Researcher: A lone tryptophan ends a helix at our site on the target, a helix-turn-helix domain from Myroides odoratus.

The target sequence is MGYHTPTGKYVCIFLTLLKICNYKIIEIMSLKEEIAQKLKARRIELGLTMEELAILVWGDPAKRAQISNYENGKRAFSLDTLELFLEALQMNLILQNK

The starting nanobody is QVQLQESGGGLVQAGGSLRLSCAASGQTSNIEGIGWFRQAPGKEREFVALINFDTGITYYADSVQGRFTISRDNAETTVYLQMNSLKPEDTAVYYCAALVRASKGSRHRKLYWGQGTQVTVSS

Modeller: Structures and binding outcomes alike are computed here, not measured. Numbering is sequential along each chain, with no antibody scheme. The nanobody's framework, CDR2 and CDR3 meet the target's helix from E51 to W58, the adjoining loops, and a second helix carrying E83, L84 and E87.

Researcher: The first mutant has R109→Y and L111→N in CDR3. R109 lies against target L56, W58 and G59 and hydrogen-bonds to the V57 backbone, while L111 touches L56. Is binding stronger than for the starting design, our baseline?

Modeller: No, predicted binding weakens greatly, and no reliable pose emerges. Losing both the backbone bond and a nonpolar partner for L56 may be too much.

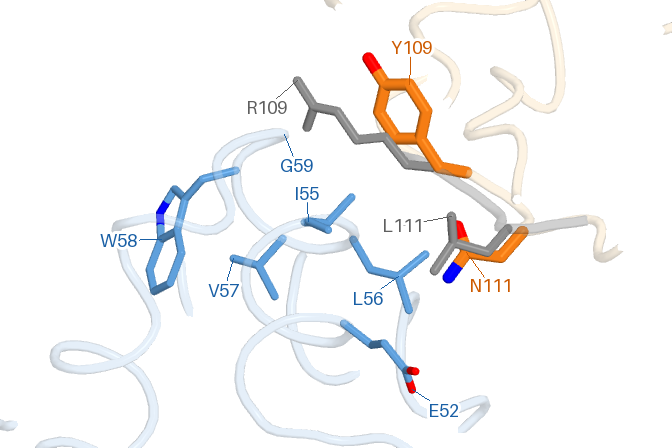
R109→Y and L111→N overlaid on the baseline pose near target L56 to G59, with old side chains gray, new ones orange and target residues blue. Here and below, any dashes link polar atoms that lie close in one sampled model; a bond that most other predictions lack is treated as absent in the text.

Researcher: Do L50→I, in CDR2 against target P61, and R109→K, at the V57 backbone, compromise binding?

Modeller: Yes, severely, in the prediction. I50 keeps P61 and binder L99 gains L56, but K109 only grazes I55, L56, W58 and G59, without the hydrogen bond. Charge alone seems a poor replacement for arginine's flat guanidinium group, though I50 may share the blame.

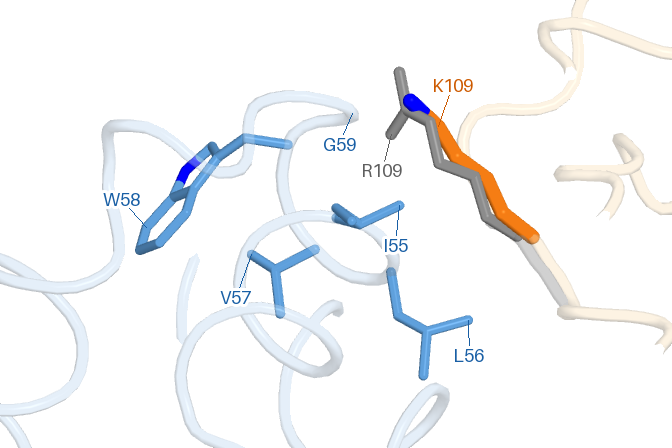
R109→K beside target I55 to G59.

Researcher: CDR2's Y59 rests on target D60 and P61, and L111 on L56. True or false: Y59→T with L111→I binds less tightly.

Modeller: True, it is predicted to bind less tightly. I111 reaches E52, I55 and L56, but T59 hardly meets P61 and A62, and neighbouring contacts shift. Threonine is probably too short to cover that loop.

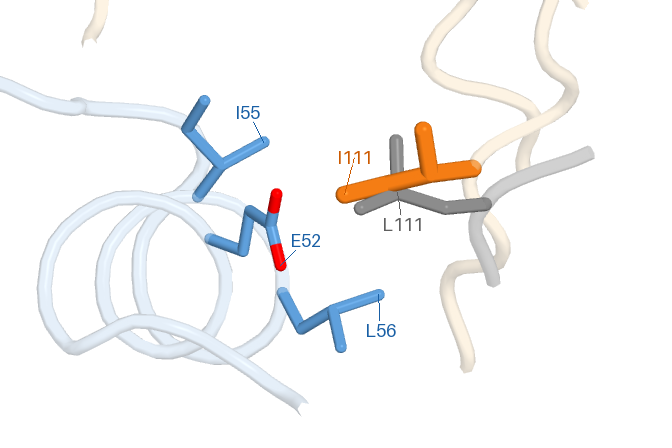
L111→I with target E52, I55 and L56.

Researcher: Neither G33 in CDR1 nor F53 in CDR2 steadily contacts the target. Would G33→A with F53→L strengthen, weaken or preserve binding?

Modeller: Preserve it, by this estimate. Both new residues stay off the target, which may explain the tolerance. Binder L50 picks up I55 and L99 picks up L56, but the baseline stays.

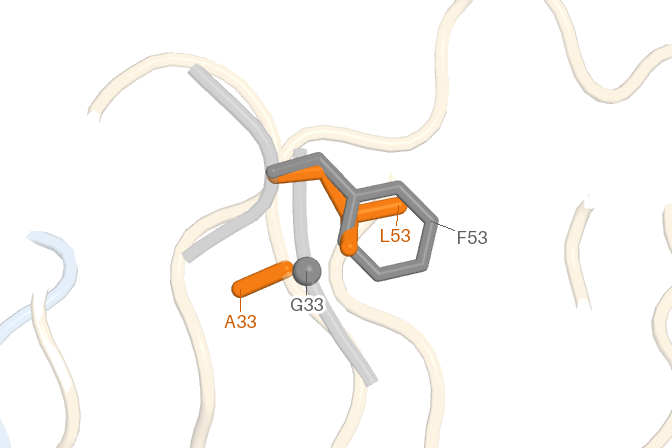
G33→A and F53→L, with no target residue close enough to draw.

Researcher: Does Y59→L, at target D60 and P61, with L111→V, at L56, bring stronger binding?

Modeller: No, modelled binding is far weaker, with no dependable pose. Both side chains stay hydrophobic but shrink, so reach and shape may matter.

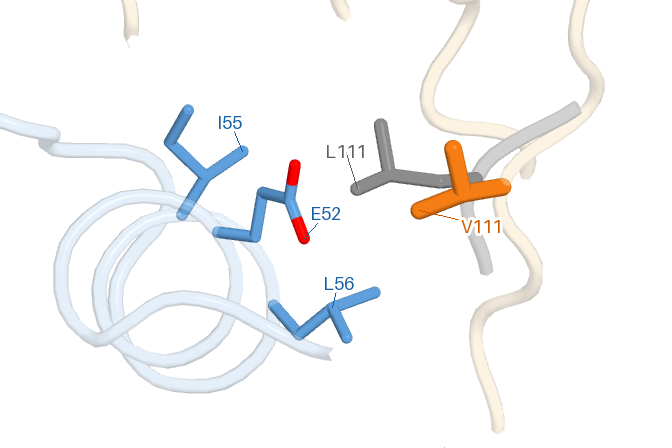
L111→V overlaid on the baseline pose near target E52, I55 and L56.

Researcher: At those same contacts, does Y59→L with L111→A compromise binding?

Modeller: Yes, the predicted loss is large, and the pose is again uncertain. Alanine offers L56 little surface, but both mutants contain L59, so I cannot separate the causes.

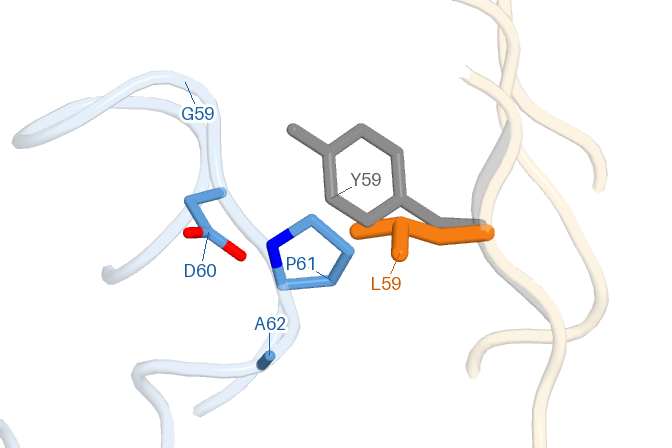
Y59→L overlaid on the baseline pose near target G59 to A62.

Researcher: True or false: Y59→F, over target D60 and P61, with L111→E, beside L56, loosens binding.

Modeller: True, by a wide computed margin, and the mutant has no trustworthy placement. Phenylalanine keeps the ring, so I suspect the glutamate, which would bring negative charge near target E52 and nonpolar L56.

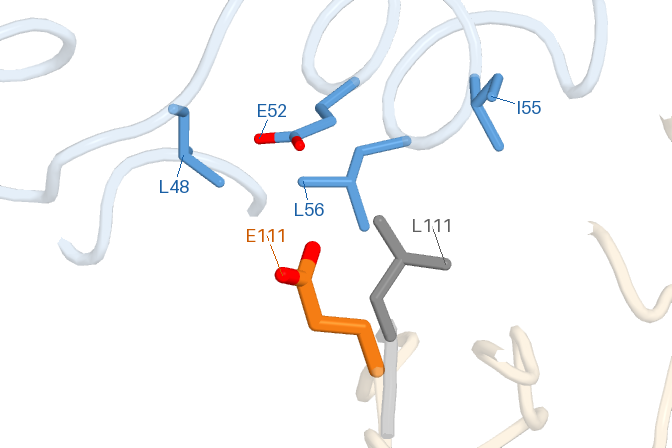
L111→E overlaid on the baseline pose near target L48, E52, I55 and L56.

Researcher: What is your estimate for R109→Y with K110→I? R109 holds the V57 backbone, while K110 only brushes target L56.

Modeller: Much weaker binding is predicted, without a credible pose. Since K110 contributes little contact, losing the arginine is the likelier cause.

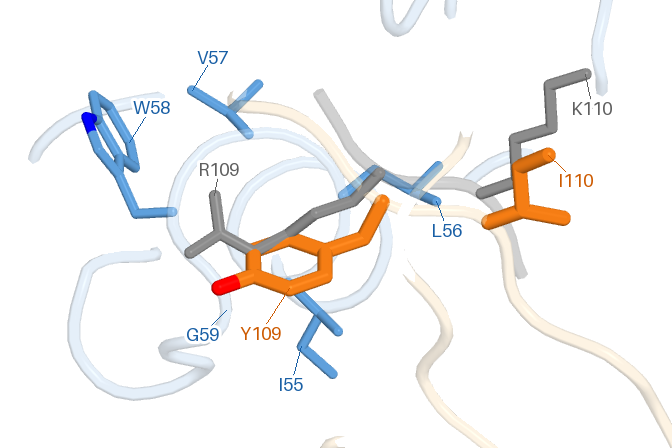
R109→Y and K110→I near target I55 to G59.

Researcher: CDR1's E32 skims target G59, and L50 sits on P61. Does E32→Q with L50→I bind more strongly?

Modeller: No, predicted binding weakens. Q32 makes no lasting contact and I50 still meets P61. Such small contact changes don't explain the loss.

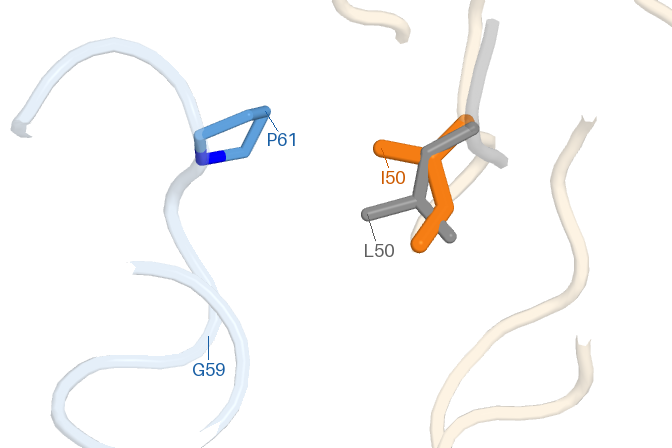
L50→I with target G59 and P61.

Researcher: In CDR3, L99 touches target I55, and H108 touches E83 and E87. Do L99→Y and H108→N compromise binding?

Modeller: No, the prediction roughly matches the baseline, which stays. Y99 covers I55 and G59, and R109 adds a bond to the L56 backbone, but N108 scarcely reaches E87. Gains and losses may cancel.

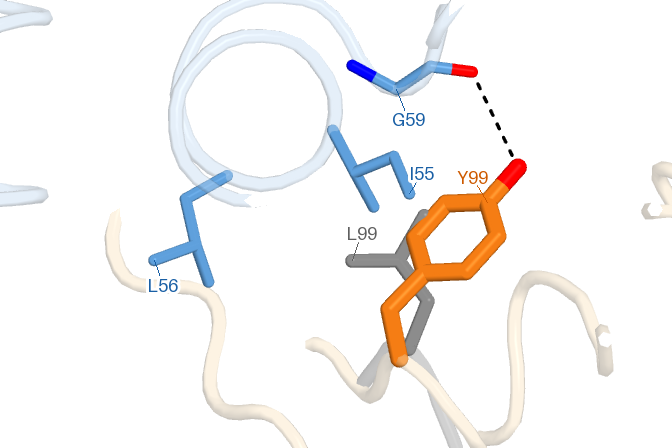
L99→Y with target I55, L56 and G59.

Researcher: CDR3's R107 forms a salt bridge with target E83 and leans on L84, and R109 bonds to V57. True or false: R107→L with R109→W binds less tightly.

Modeller: True, far less tightly in the model, with no convincing pose. Two positive charges facing an acidic site disappear together, which plausibly costs more than hydrophobic bulk repays.

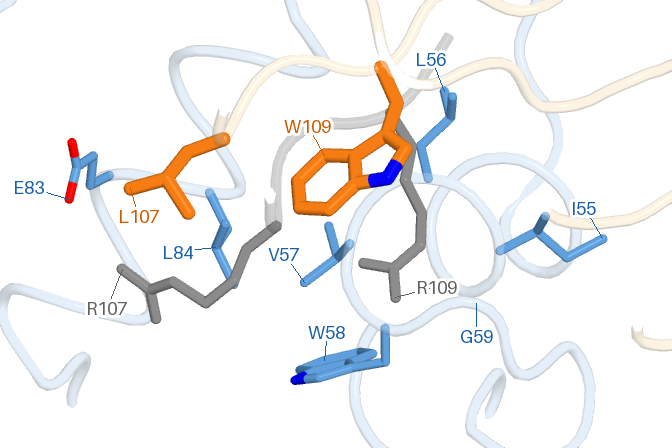
R107→L and R109→W overlaid on the baseline pose near target I55 to G59, E83 and L84.

Researcher: Would L50→Y, at target P61, with L99→N, at I55, strengthen, weaken or preserve binding?

Modeller: Strengthen it, by this estimate, so this mutant becomes the baseline. Y50 spans I55 and P61, N99 keeps I55, and Y59 gains A62, although framework E44 loses T49 and F47 loses I55. A broad ring plausibly bridges helix and loop well, but neither substitution is isolated.

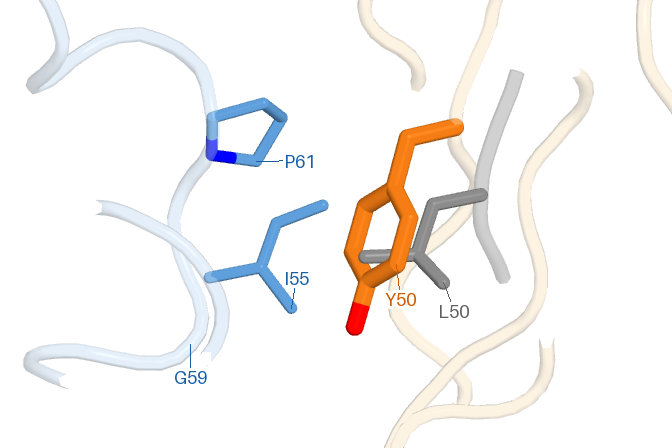
L50→Y with target I55, G59 and P61.

Researcher: CDR2's N52 just reaches target G59, while R109 spans L56 to G59. Does N52→R with R109→L bind more strongly than this new baseline?

Modeller: No, computed binding weakens. R52 hydrogen-bonds to the W58 and G59 backbones, and N99 to that of I55, but L109 retains only L56. The new bonds apparently cannot replace what R109 supplies.

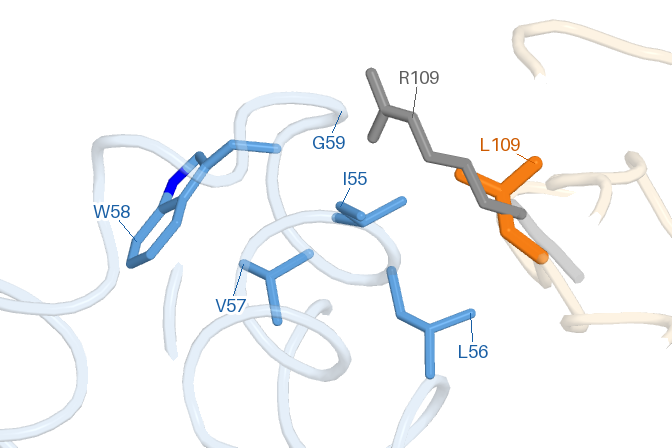
R109→L beside target I55 to G59.

Researcher: Y59 now covers target D60, P61 and A62, and N99 touches I55. Do Y59→M and N99→I compromise binding?

Modeller: Yes, heavily, as predicted, and the pose becomes unreliable. Flexible methionine may cover proline less well than a ring does, though branched I99 could also fit poorly.

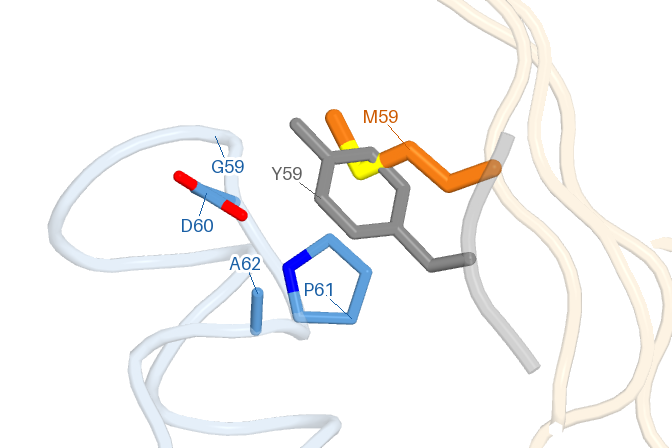
Y59→M near target G59 to A62.

Researcher: True or false: Y50→H, over target I55 and P61, with R109→M, along L56 to G59, binds less tightly.

Modeller: True, the model expects looser binding. H50 keeps both partners, whereas M109 touches only L56. Methionine has length but no side-chain hydrogen-bond donor for V57, the likely shortfall.

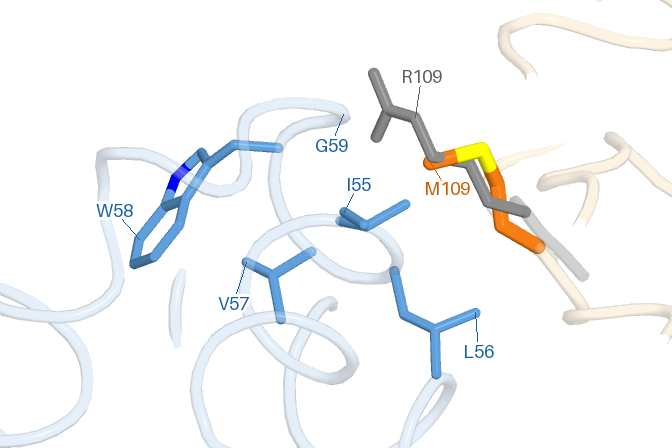
R109→M beside target I55 to G59.

Researcher: In this baseline, N99 touches target I55 and H108 touches only E87. What is your estimate for N99→S with H108→F?

Modeller: Predicted binding strengthens, and both substitutions are carried forward. S99 has little contact with I55, while F108 lies across E83, L84 and E87. The ring probably suits the leucine and the glutamates' nonpolar stems, although serine may contribute too.

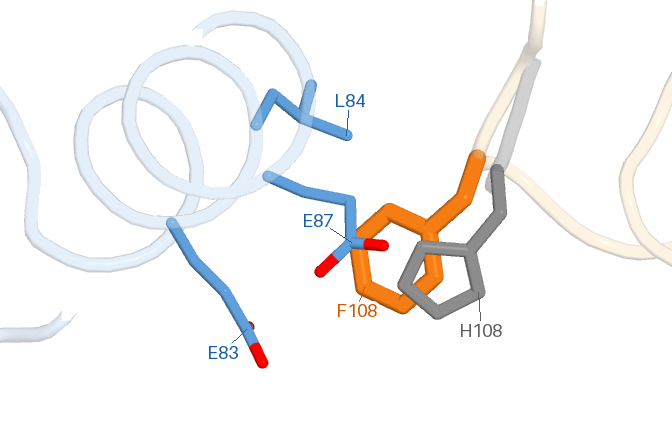
H108→F with target E83, L84 and E87.

Researcher: Y50 covers target I55 and P61, and Y59 covers D60 to A62. Does Y50→H with Y59→F bring stronger binding?

Modeller: No, predicted binding about matches the baseline, which is retained. H50 keeps its partners, and F59 keeps P61 and A62 but loses D60. Rings seem to matter more than hydroxyls here, which also points to R109→M and L111→E as the earlier liabilities.

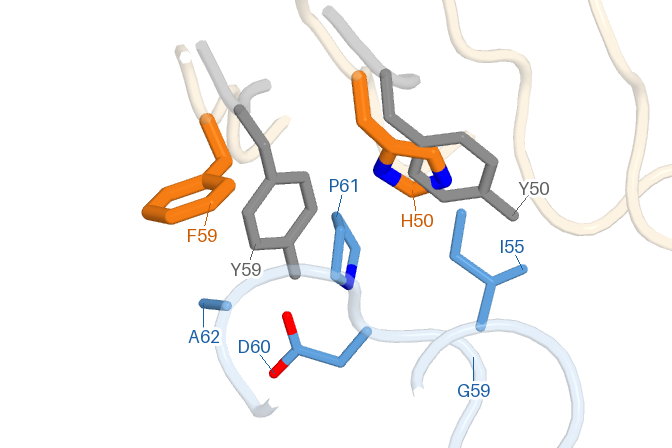
Y50→H and Y59→F with target I55 and G59 to A62.

Researcher: Which design is best overall?

Modeller: The one carrying L50→Y, L99→S and H108→F. It is predicted to bind far better than the start, with a confidently modelled interface.

Its sequence is QVQLQESGGGLVQAGGSLRLSCAASGQTSNIEGIGWFRQAPGKEREFVAYINFDTGITYYADSVQGRFTISRDNAETTVYLQMNSLKPEDTAVYYCAASVRASKGSRFRKLYWGQGTQVTVSS

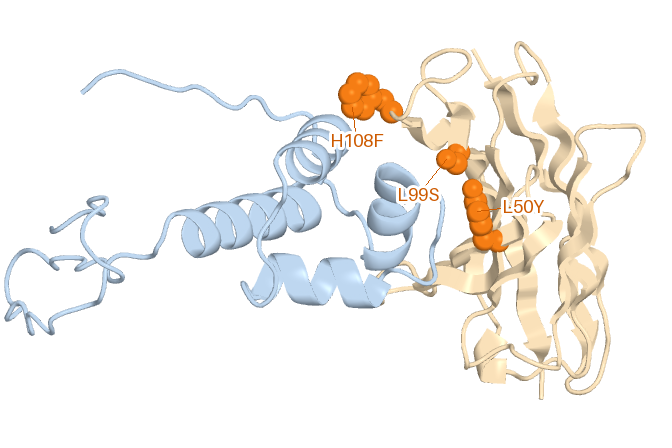
The final complex, with the target pale blue, the binder pale orange and the side chains that differ from the start as orange spheres.

Researcher: What does this target want from a binder?

Modeller: The predictions favor arginine at binder position 109, lying along target L56, W58 and G59 and bonding to the V57 backbone. Every mutant replacing it fares worse, though each carries another substitution. They also favor rings at 50 and 59 around target P61, phenylalanine at 108 against L84, and leucine at 111 against L56. Position 99 accepts several sizes.

Salt bridges from binder R45 to E52 and R107 to E83 match the acidic surface, while framework F37, F47 and W113 pack around E51 and E52. On these predictions, avoid replacing R109, even with lysine, losing the ring at 59, putting isoleucine at 50, or making 111 small, polar or acidic.